# Designing a minibinder for a bacterial head-tail connector protein

Target, the head-tail connector protein: MEFQVVKGARTEGAAIITLEQAKANSKIDYDYEDALLQMYVDAIVDEFEGYTGSVILEREVSLYGSQWPTAKLVTGISPVQHISAVKYMDVDGVEQTLPTANYTVLKYDSGNGPKIVFNGELPEVEDDNDEAIEIQLVAGYATADMPSDIKKAALLSFSAVETFREDMPIKYNRTIYAVLQPYKKY

Starting binder: SETFVERVMRAAAPYLREYLEAALAADDDDDEEAARRRHIIEVRRRDMKRRLGFDGDTDADYLEFLRRQ

Every structure and effect described here is a computed prediction, not a measurement.

## F4L/D47N

Q: If the binder carries F4L/D47N, does its binding get stronger?

A: No, it is predicted to weaken greatly. In the starting binder, F4 on helix 1 nestles among target F48, S157, M168, I176 and Y177, while D47 on helix 2 grazes target Y40 and R165. The candidate cannot be placed reliably on the target, and neither swap can be blamed alone.

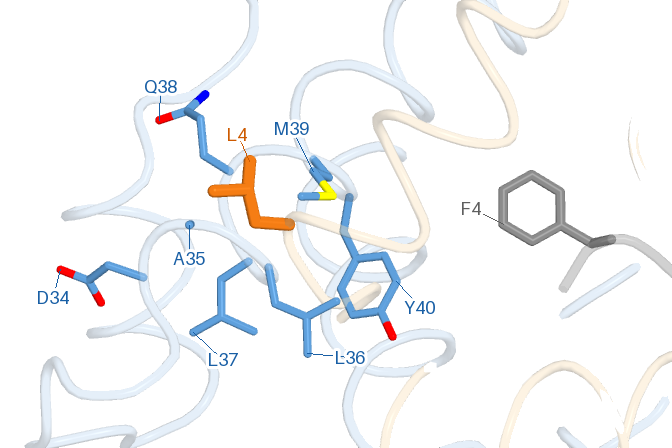
F4L is overlaid on the earlier pose near target L36, M39 and Y40, with the old side chain gray, the new orange and target residues blue. Dashes in these pictures mark polar contacts in a single prediction; only those that persist from model to model count as bonds in the text.

## F4L/L16M

Q: What is F4L/L16M likely to do to binding?

A: Likely enhance it greatly, making this the current lead. The smaller L4 keeps target S157, I176 and Y177, and its backbone hydrogen-bonds to target N173. Along helix 1, M16 rests on target M39 as leucine did. Binder V5 and A12 gain target A160 and Y40 respectively, suggesting that the pair seats the helix better.

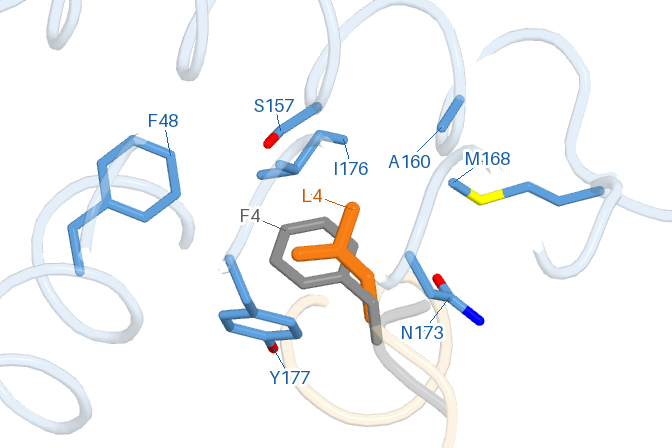
F4L is shown with target S157, N173, I176 and Y177.

## I40V/D47N

Q: Where does I40V/D47N belong: stronger binder, weaker binder, or no change?

A: A much weaker binder, by prediction. Valine shortens a helix 2 side chain that leans on target L36, and asparagine removes a charge near target Y40. With no dependable pose, the cause stays open.

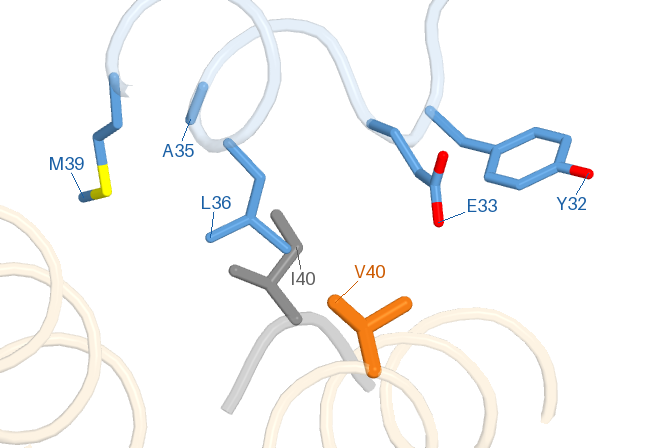
I40V is shown with target A35, L36 and M39.

## A35L/H39R

Q: Would you expect A35L/H39R to help the binder engage the target?

A: No, it should hinder engagement. On helix 2, H39 lies against target Y32 and hydrogen-bonds to target E33, whereas R39 only brushes Y32. L35 finds no lasting contact, and binder I40 loses target L36. Histidine's compact ring may fit better, though the swaps are not separated.

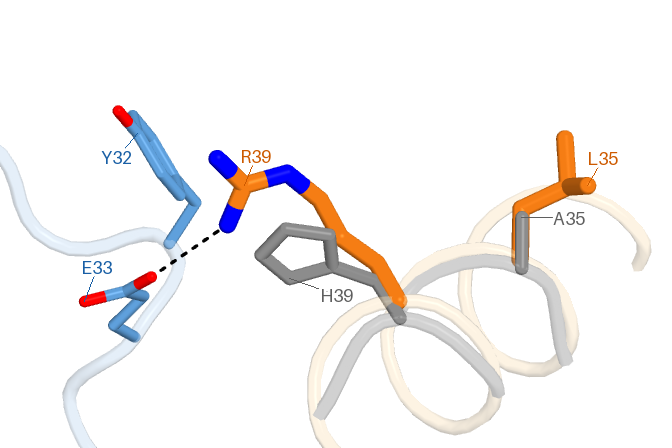
H39R and A35L are shown with target Y32 and E33.

## A35R

Q: Does binding get stronger with A35R?

A: No, predicted binding stays about the same. Both side chains merely skim target Y32, so this helix 2 position appears peripheral.

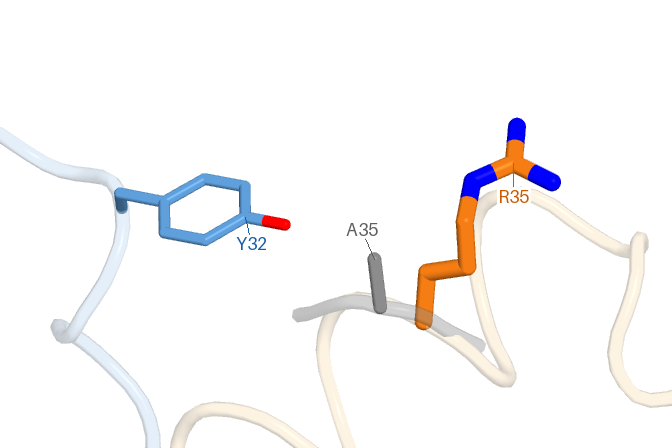
A35R is shown with target Y32.

## A11V/Y19S

Q: What is the likely effect of A11V/Y19S on binding?

A: A steep predicted drop, with no reliable pose. In the current lead, A11 and Y19 on helix 1 meet target A43 and M39 respectively. Branched valine may crowd the first contact, or small serine may forfeit the second.

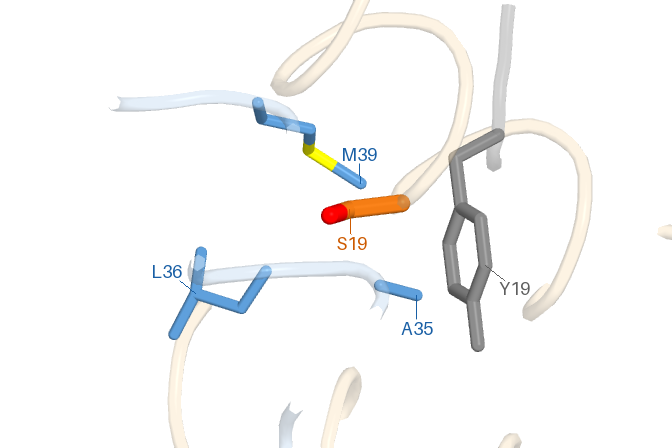
Y19S is overlaid on the earlier pose near target A35, L36 and M39.

## D27G/R51A

Q: Is D27G/R51A a stronger binder, a weaker binder, or unchanged?

A: Stronger in the prediction, and it becomes the current lead. Binder loop position 27 makes no lasting contact either way. On helix 2, A51 still touches target F164 but gives up arginine's hydrogen bond to that residue's backbone and its salt bridge to target D167. Binder R50 takes over the hydrogen bond, which may compensate, but either swap could supply the gain.

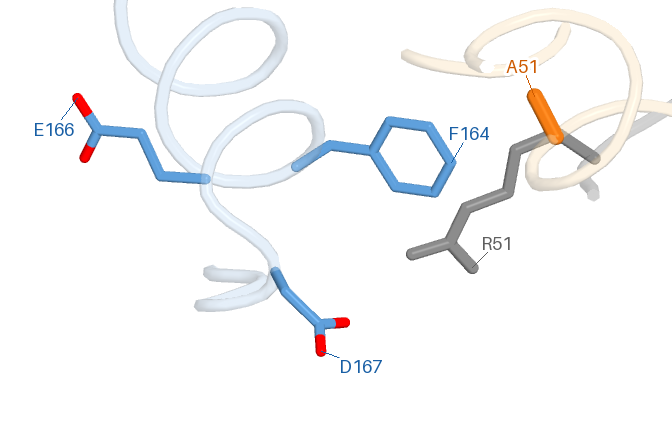
R51A is shown with target F164, E166 and D167.

## A12R/M16K

Q: Should A12R/M16K help engagement?

A: No, it is expected to hinder it severely, and no trustworthy pose emerges. On helix 1, A12 and M16 cover target Y40 and M39 respectively. Long, charged replacements probably suit this largely nonpolar patch poorly.

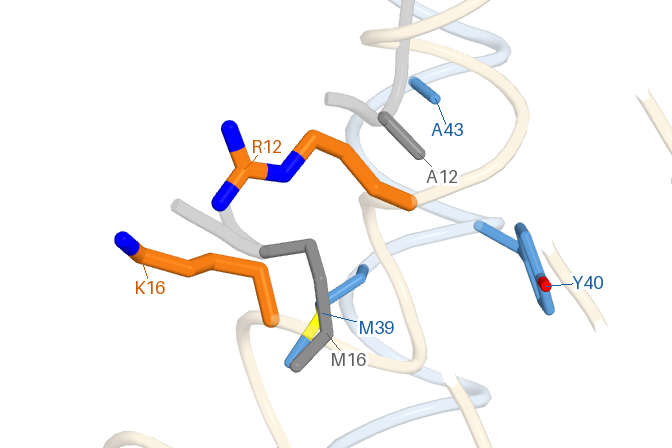
A12R and M16K are overlaid on the earlier pose near target M39, Y40 and A43.

## D47N

Q: If the binder carries D47N alone, does binding strengthen?

A: No, predicted binding weakens sharply. In the current lead, D47 hydrogen-bonds to target Y40 and forms a salt bridge with target R165. Neutral N47 bonds instead to the backbone of target F164 and E166, while binder M9, A12 and H39 lose packing. The negative charge appears important, which may also explain both earlier candidates containing this swap.

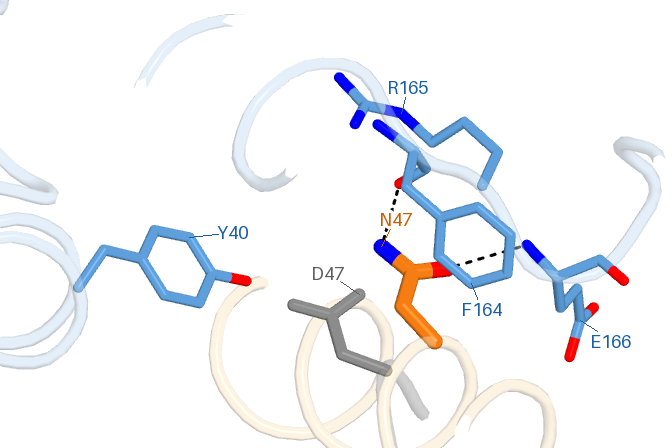
D47N is shown with target Y40, F164, R165 and E166.

## R44A

Q: What is R44A likely to do to binding?

A: Likely enhance it, so this candidate becomes the current lead. R44 on helix 2 lies across target L36 and Y40, while alanine hardly reaches L36. Binder M16 now meets target Y40, so removing bulk may let helix 1 settle against that ring.

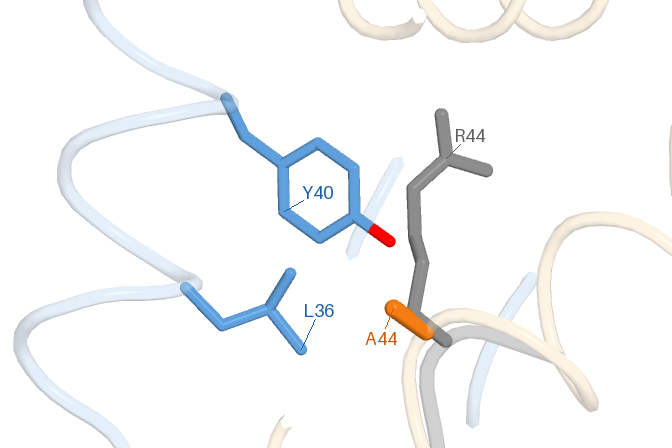
R44A is shown with target L36 and Y40.

## E32D

Q: Which bin fits E32D: stronger, weaker, or no change?

A: No predicted change. The swap shortens a helix 2 side chain but keeps its charge and its glancing contact with target Y32.

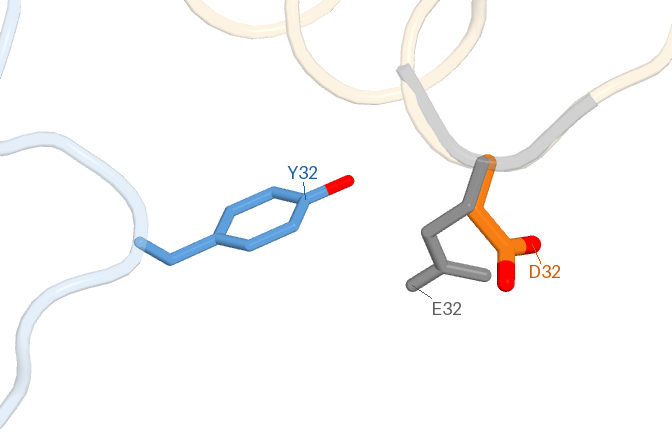
E32D is shown with target Y32.

## L4F

Q: Would you expect L4F to help engagement?

A: No, modelled engagement seems unaffected. The restored ring keeps target S157 and Y177 and adds F48, N173 and I176, while binder V5 loses target A160. Extra contacts need not bring a benefit. This hints that L16M mattered in the earlier pair, although the surrounding binder has since changed.

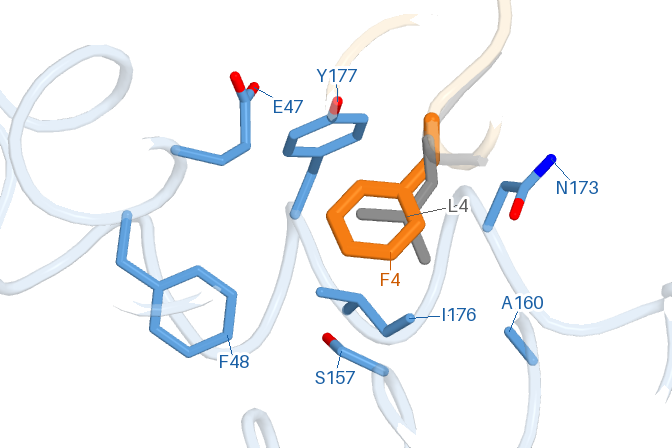
L4F is shown with target F48, S157, I176 and Y177.

## E32V

Q: Does carrying E32V make binding stronger?

A: No, computed binding stays about level. Valine drops both the charge and the faint contact with target Y32, suggesting that neither matters much.

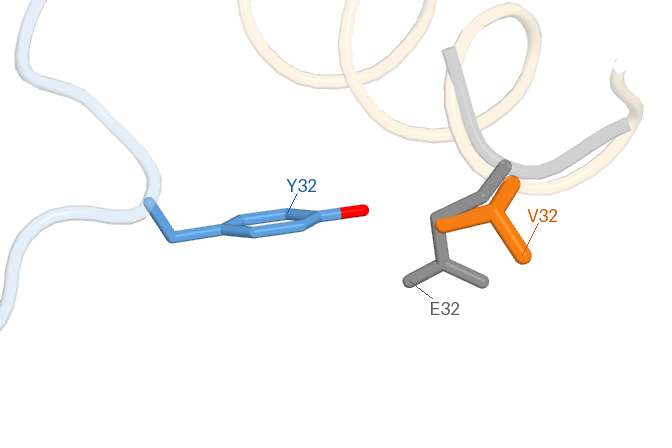
E32V is shown with target Y32.

## L4Y/H39Q

Q: How is L4Y/H39Q likely to affect binding?

A: Hardly at all, by prediction. Y4 hydrogen-bonds to target S157 and adds packing against target N173 and I176. Q39 loses histidine's hydrogen bond to target E33 and only grazes target Y32. The swaps may offset each other, or each may matter little.

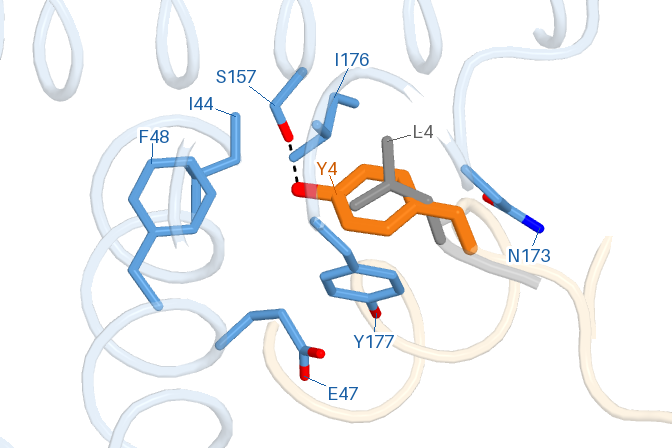
L4Y is shown with target S157, N173, I176 and Y177.

## V8N/Y15D

Q: How would you sort V8N/Y15D: stronger, weaker, or no change?

A: Far weaker in the prediction, with no convincing placement. On helix 1, V8 fits against target I44, E47 and V161, while Y15 spans target M39, D42 and D46, hydrogen-bonding to the last. Asparagine may bury a polar group unfavorably, and aspartate may repel the target's acids.

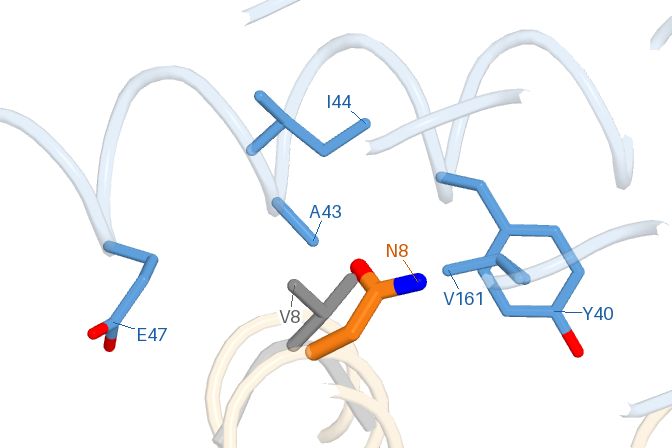
V8N is overlaid on the earlier pose near target I44, E47 and V161.

## R7K/R50K

Q: Should R7K/R50K help the binder engage?

A: No, predicted engagement is about the same. K7 on helix 1 still touches target E47 but loses the salt bridge. K50 on helix 2 preserves the salt bridge to target D167 and the hydrogen bonds to the backbone of target F164 and R165. Lysine, also positive, seems an adequate substitute.

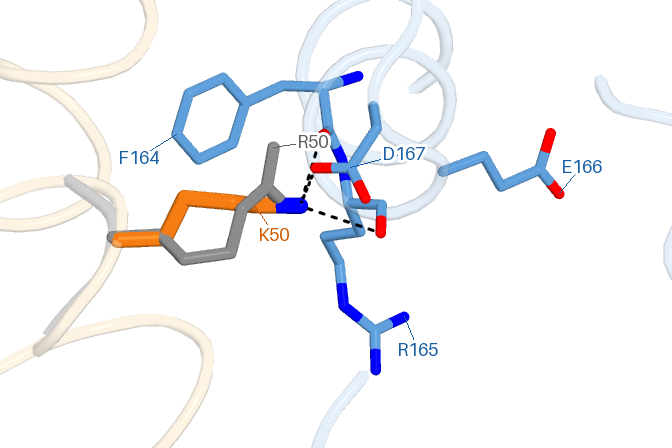
R50K is shown with target F164, R165 and D167.

## The best design: F4L/L16M/D27G/R44A/R51A

This design has a confidently modelled interface and is predicted to bind far better than the starting binder.

Final sequence: SETLVERVMRAAAPYMREYLEAALAAGDDDDEEAARRRHIIEVARRDMKRALGFDGDTDADYLEFLRRQ

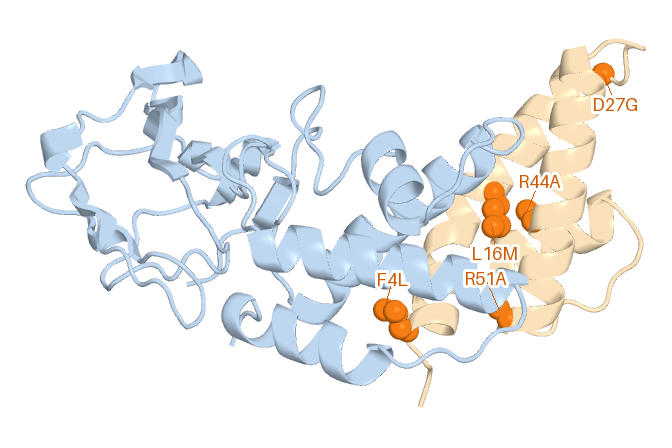
The final complex shows the target in pale blue and the binder in pale orange, with changed side chains as orange spheres.

On binder helix 1, the predictions favor a largely nonpolar face: valine at 8 against target I44 and V161, alanines at 11 and 12, methionine at 16 over target M39 and Y40, and tyrosines at 15 and 19. Position 4 accepts leucine or an aromatic ring.

On helix 2, they favor aspartate at 47 for target Y40 and R165, a positive residue at 50 for target D167, and a small residue at 44. Alanine at 51 is supported only together with glycine at 27. Histidine suits 39, while 32 and 35 appear tolerant.

The clearest swap to avoid is D47N. Paired swaps also argue against adding charge or polarity to the face of helix 1, or enlarging its alanines, though they do not reveal which positions are most sensitive.